Interviewer: The target is the ADF-H domain of Dictyostelium discoideum twinfilin: GISFPVDSDASTAVSNFINKKFNYIELSVNVDDEKIIFSSSSNIDIEAISSKISSTEPSFHFFRYSHQHEGENLDSIIYIYSCPDGSNGTKSAPVRKRMLFSSSKANVEQLVTSHNVKIDLKLEINSPSEISEESIINELH

The starting design is a 74-residue minibinder: MARRRRRLSPAQRRRVIRRIRRLARTPAGRRRLLRRLRRRYPEEAEDFTDEGLDLMLENHEDFIPEFADVLDLD

In silico complex, binder last:
Amino acid sequence: GISFPVDSDASTAVSNFINKKFNYIELSVNVDDEKIIFSSSSNIDIEAISSKISSTEPSFHFFRYSHQHEGENLDSIIYIYSCPDGSNGTKSAPVRKRMLFSSSKANVEQLVTSHNVKIDLKLEINSPSEISEESIINELH
Amino acid sequence: MARRRRRLSPAQRRRVIRRIRRLARTPAGRRRLLRRLRRRYPEEAEDFTDEGLDLMLENHEDFIPEFADVLDLD
């Protein structure tokens, strides 16, 4: 498919994530303009990620998880694609919107990997409840 | 009061995906899927093209409810 252009605020957010100004950023797609856009950035603990993920709208998230595993200090880069499916009683986004987000997964991933940054874990979820520190640790290790 | 559709189990989700992939393996099956999607979701009919179906199949977990619905039309 055709790659959507990236808005300048989204490019800036990626740079701020790469340069460790923020350990968390959220990106989205403007369906009408067909562009990858910026949603938010912040420094958060892993426990806050689930609350940052919309239960109704699809979204992309990058998080740097600083933790200790088997005596080693690690910084794991986590990429989360969320596409709520409405199974928890909430409405899902229209099919066209979900198609546009789904087609952008690889392009959004490449925004980070093009800076020679390795993503340690890629997660595709349909509900924020799928994300917890326990689930992330289990998938990483 | 109308009952809400129950959430599909992991096994049911896998079964839906297997059945959809089997149907999509032939040109006739693909035409049937597209026809059912357009009929069930008329507001999005323009998006149910061969390219749209390929995208849905490639990202099948995001479209389980739609796939399940069109299988139930048999």

Where do they meet?

Designer: All structures and binding effects here are computed predictions, not measurements. The binder's Phe48, Leu55, Met56 and Phe63 gather around Met99 on a target helix. Nearby, its Asp47 and Glu66 form salt bridges with target Arg96 and Arg98, respectively, and its Arg13 pairs with target Asp85.

Interviewer: The first binder variant takes Ile20 to Val, Leu55 to Ile and Glu61 to Gln. Ile20 has no lasting target contact, Leu55 lies against target Met99 and Ser103, and Glu61 grazes target Asn126. What happens?

Designer: It is predicted to improve binding greatly and becomes the reference, the design to build on and compare against. Ile55 keeps only Met99, and Gln61 hydrogen-bonds to target Glu124. Removing a negative charge near that glutamate may help, though no mutation is isolated.

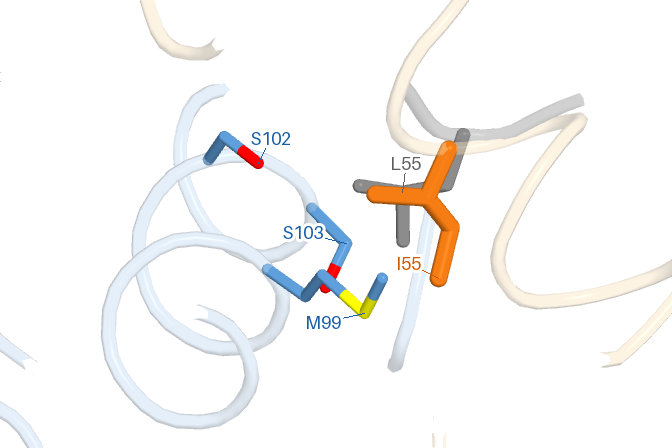
Leu55 to Ile, with the old side chain gray, the new one orange, and target Met99, Ser102 and Ser103 blue. Dashes in these pictures mark polar contacts in a single prediction; the description keeps to bonds found in a majority of the models.

Interviewer: What about Arg6 to Leu with Phe63 to Leu? Arg6 brushes target Ser87, while Phe63, in helix 4, rests on target Arg98 and Met99.

Designer: That ranks far worse, with no reliable placement of the binder. Leucine may fail to fill the aromatic ring's space, although Arg6 changes too.

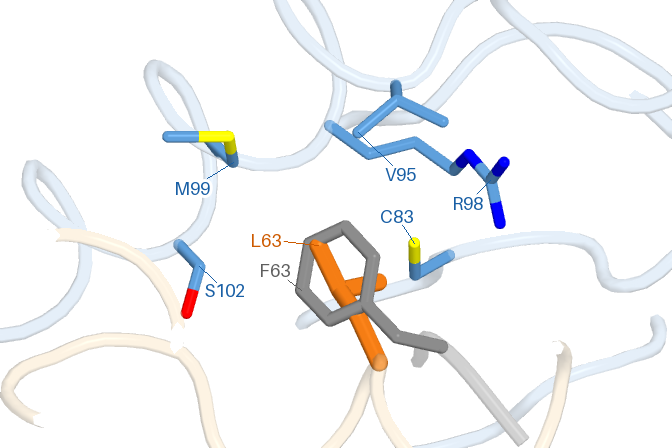
Phe63 to Leu, with target Cys83, Val95, Arg98, Met99 and Ser102.

Interviewer: And Pro65 to Asp with Asp74 to Asn? Pro65 sits against target Asp85; Asp74 has no steady partner.

Designer: The predicted effect is slightly positive, so both carry forward. Asp65 hardly reaches Asp85, and binder Gln61 loses its hydrogen bond, so the contacts don't explain the gain.

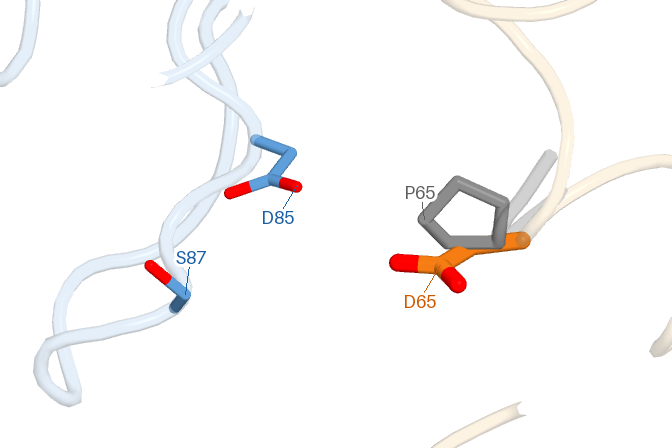
Pro65 to Asp, beside target Asp85 and Ser87.

Interviewer: Next come Asn59 to Gln, Asp62 to Ile and Asp65 to Arg. Asn59 touches target Ser102 and hydrogen-bonds to target Lys105. Asp62 hydrogen-bonds to target Tyr81, Asn126 and Arg98, the last involving backbone. Asp65 skims target Asp85.

Designer: This comes out far behind in the prediction. Gln59 preserves its contacts and Arg65 meets Asp85, which loses its salt bridge to binder Arg13. Ile62 still touches target Tyr81 and Cys83, but the hydrogen bonds vanish, plausibly a major cost.

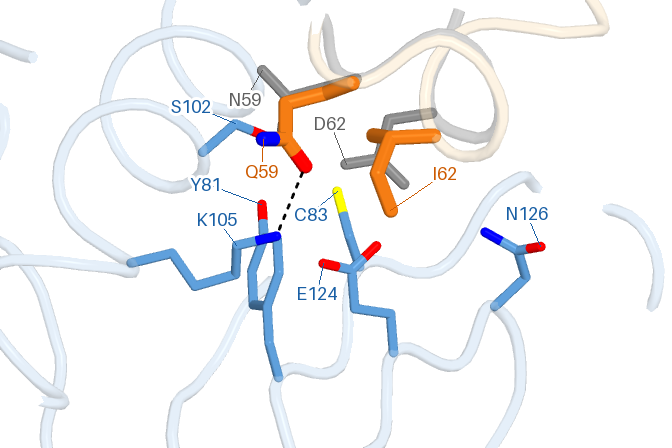
Asp62 to Ile and Asn59 to Gln, with target Tyr81, Cys83, Ser102, Lys105, Glu124 and Asn126.

Interviewer: Suppose Asn59 to Gln comes with Ile55 to Glu and Met56 to Ile, at helix 3 positions touching target Met99?

Designer: Together they are expected to hurt greatly, and the binding pose becomes uncertain. Putting a charge into a hydrophobic cluster is one possible cause.

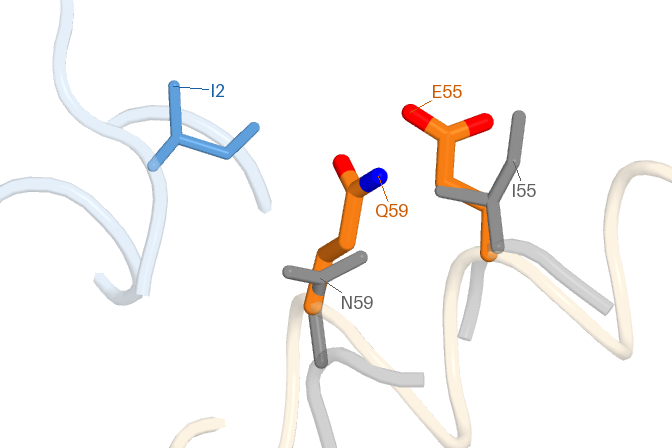
Asn59 to Gln and Ile55 to Glu, with the old binder laid onto the new pose and target Ile2 drawn.

Interviewer: How about Arg7 to Lys, His60 to Pro, Asp65 to Pro and Asn74 to Asp? Only Arg7 and Asp65 reach the target, grazing its Ser87 and Asp85.

Designer: The ranking is about the same, and the reference stays. Lys7 meets target Asn88 and Gly89, and Pro65 meets Asp85 and Ser87. Binder Asn59 leaves target Ser102, so gains and losses may cancel.

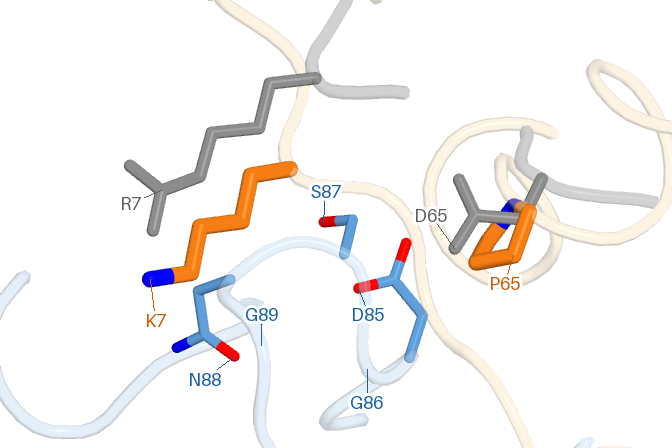
Arg7 to Lys and Asp65 to Pro, along target Asp85 through Gly89.

Interviewer: And Arg7 to Lys with Arg18 to Ala, Leu33 to Ile and Arg40 to Val? Those last three lack stable target contacts.

Designer: The predicted effect is slightly negative. None of the new residues holds the target, and binder Arg13 loses its salt bridge. The cause is unclear.

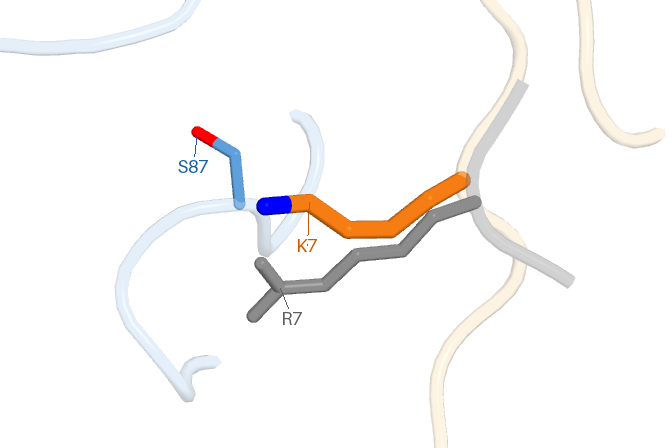
Arg7 to Lys, with target Ser87.

Interviewer: What about just Arg7 to Lys and Asp65 to Pro, at those light contacts with target Ser87 and Asp85?

Designer: It comes out roughly level in the prediction. The pose shifts, with Lys7 against target Asn88 and Pro65 against Asp85 and Ser87. Binder Arg13 again loses its salt bridge, suggesting that this pairing is dispensable or can be compensated for.

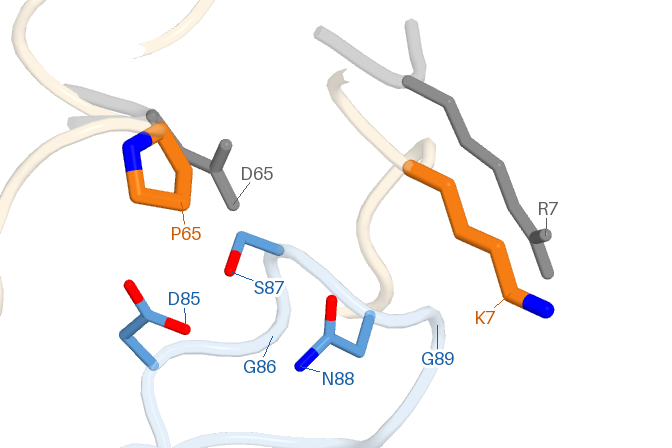
Asp65 to Pro and Arg7 to Lys, beside target Asp85 through Gly89.

Interviewer: Now take Arg7 to Lys, Gln12 to Glu, Arg40 to Val and Gln61 to Asn. Arg7 brushes target Ser87, Gln61 brushes target Asn126, and the others have no steady contact.

Designer: This variant ranks slightly better and becomes the reference. Lys7 settles against Ser87, while Asn61 only grazes Asn126. The closer loop contact might contribute, but the four mutations can't be separated.

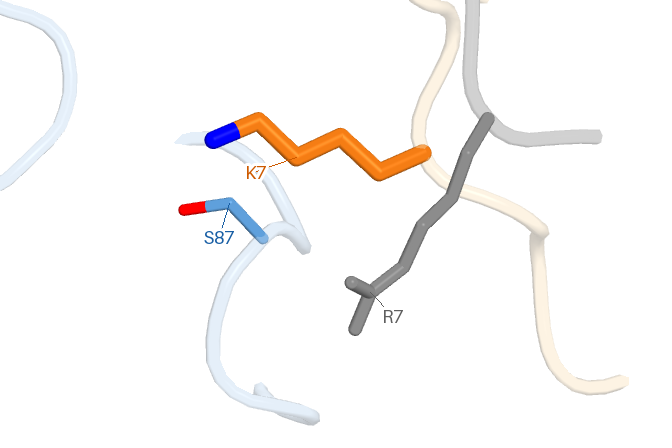
Arg7 to Lys, near target Ser87.

Interviewer: What of Leu57 to Val and Asn74 to Asp, where neither residue consistently touches the target?

Designer: Essentially no change is predicted, and neither is kept. Both new residues stay off the interface, which probably explains it.

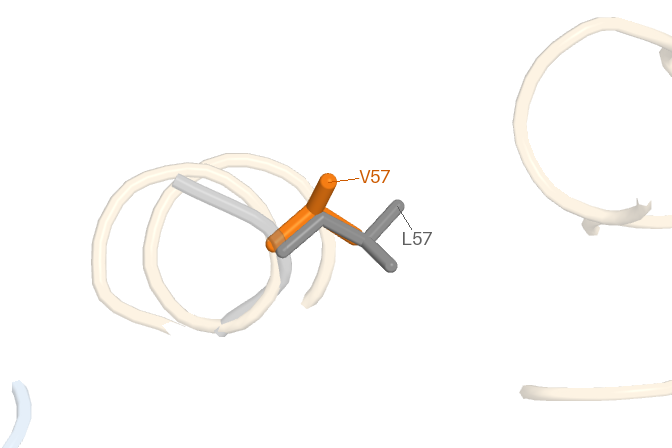
Leu57 to Val, with no target residue close enough to draw.

Interviewer: And Glu44 to Tyr with Asp47 to Ile? Glu44 touches target Val95 and hydrogen-bonds to its backbone; Asp47 lies against target Arg96.

Designer: They are predicted to impair binding severely, and no trustworthy pose emerges. This binder loop may need its acidic, polar side chains beside that arginine-bearing helix.

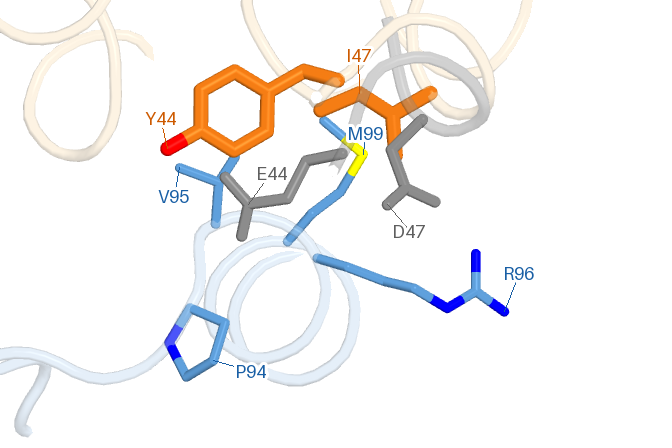
Asp47 to Ile and Glu44 to Tyr, with target Pro94, Val95, Arg96 and Met99.

Interviewer: How do Ile55 to Arg and Asn59 to Tyr fare? Ile55 contacts target Met99, and Asn59 contacts target Ser102 and Lys105.

Designer: They rank far worse. Arg55 touches target Ile2 and Met99. Tyr59 covers target Ser102, Ser103 and Lys105 without the lysine hydrogen bond, and binder Asp62 loses its bond to target Asn126. Added bulk seems a poor substitute for those bonds.

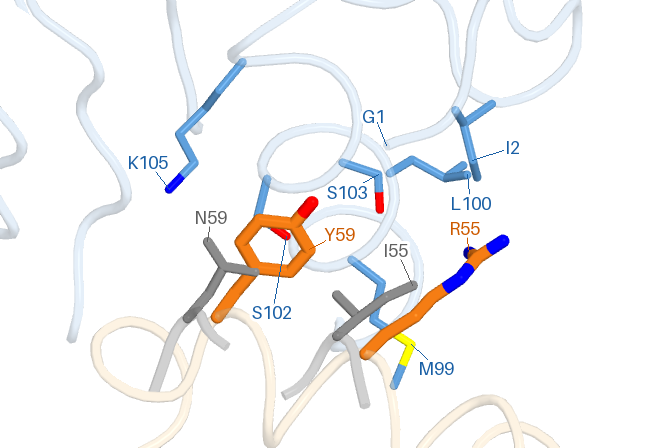
Asn59 to Tyr and Ile55 to Arg, with target residues including Ile2, Met99, Ser102, Ser103 and Lys105.

Interviewer: Consider Asp47 to Glu, Asn59 to Phe, Asn61 to Glu and Glu66 to Phe. The first three contact target Arg96, Lys105 and, faintly, Asn126, respectively. Glu66 touches target Val95 and pairs with target Arg98.

Designer: The predicted effect is strongly negative. Glu47 touches Val95 and Arg96, and Glu61 stays marginal. Both phenylalanines lie against the target, but the Lys105 hydrogen bond and Arg98 salt bridge disappear, as does binder Asp62's bond to Asn126. Those polar losses probably matter.

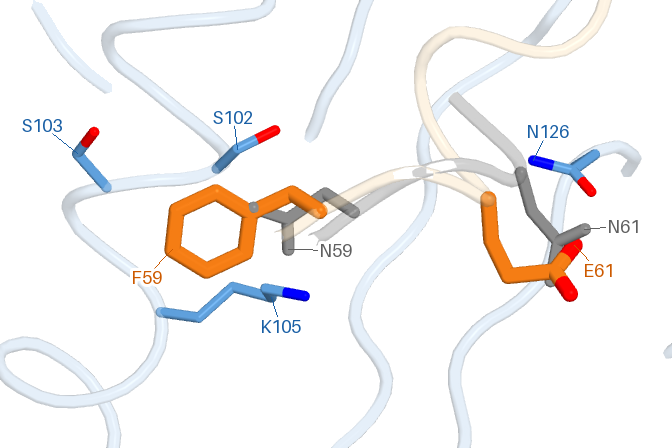
Asn59 to Phe and Asn61 to Glu, with target Ser102, Ser103, Lys105 and Asn126.

Interviewer: And only Asp47 to Glu and Asn61 to Glu, beside target Arg96 and Asn126?

Designer: That pair is expected to hurt too, though less. Glu47 reaches target Arg96 and Met99, Glu61 still skims Asn126, and binder Asp62 loses its packing against target Tyr81. A negative charge at 61 may be unwelcome, consistent with the first variant, but the longer side chain at 47 could also be responsible.

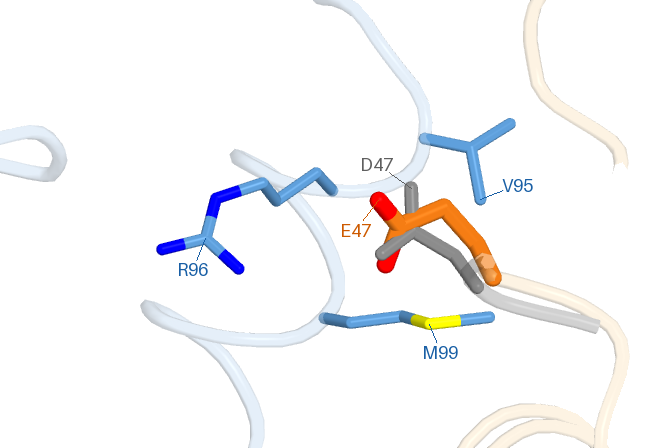
Asp47 to Glu, with target Val95, Arg96 and Met99.

Interviewer: Which design ranks best overall?

Designer: The one carrying Arg7 to Lys, Gln12 to Glu, Ile20 to Val, Arg40 to Val, Leu55 to Ile, Glu61 to Asn, Pro65 to Asp and Asp74 to Asn. It ranks far better than the start, with a confidently predicted interface: MARRRRKLSPAERRRVIRRVRRLARTPAGRRRLLRRLRRVYPEEAEDFTDEGLDIMLENHNDFIDEFADVLDLN

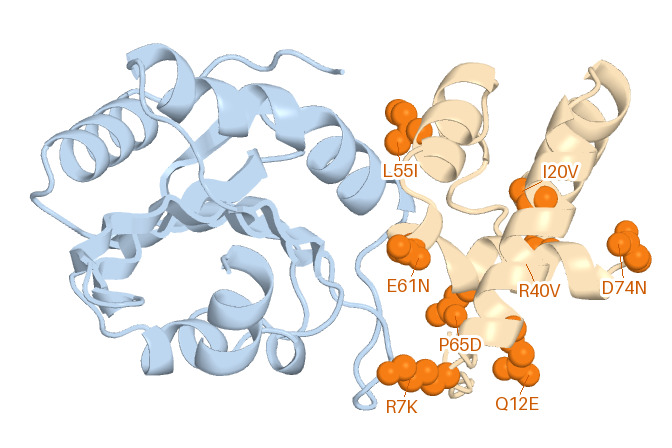
The final complex, with the target pale blue, the binder pale orange, and side chains that differ from the start as orange spheres.

Interviewer: So what does this target want from a binder?

Designer: The predictions favor a hydrophobic cluster of Phe48, Ile55, Met56 and Phe63 around target Met99, edged by polar residues. These are acidic Glu44, Asp47 and Glu66 facing target Val95, Arg96 and Arg98, Asn59 hydrogen-bonding to target Lys105, and Asp62 hydrogen-bonding to target Tyr81 and Asn126. A neutral amide appears preferable at binder position 61.

They disfavor charge at 55, leucine at 63, aromatic rings at 59, and hydrophobic replacements for the acidic residues. Since the mutations come in groups, each preference remains an inference.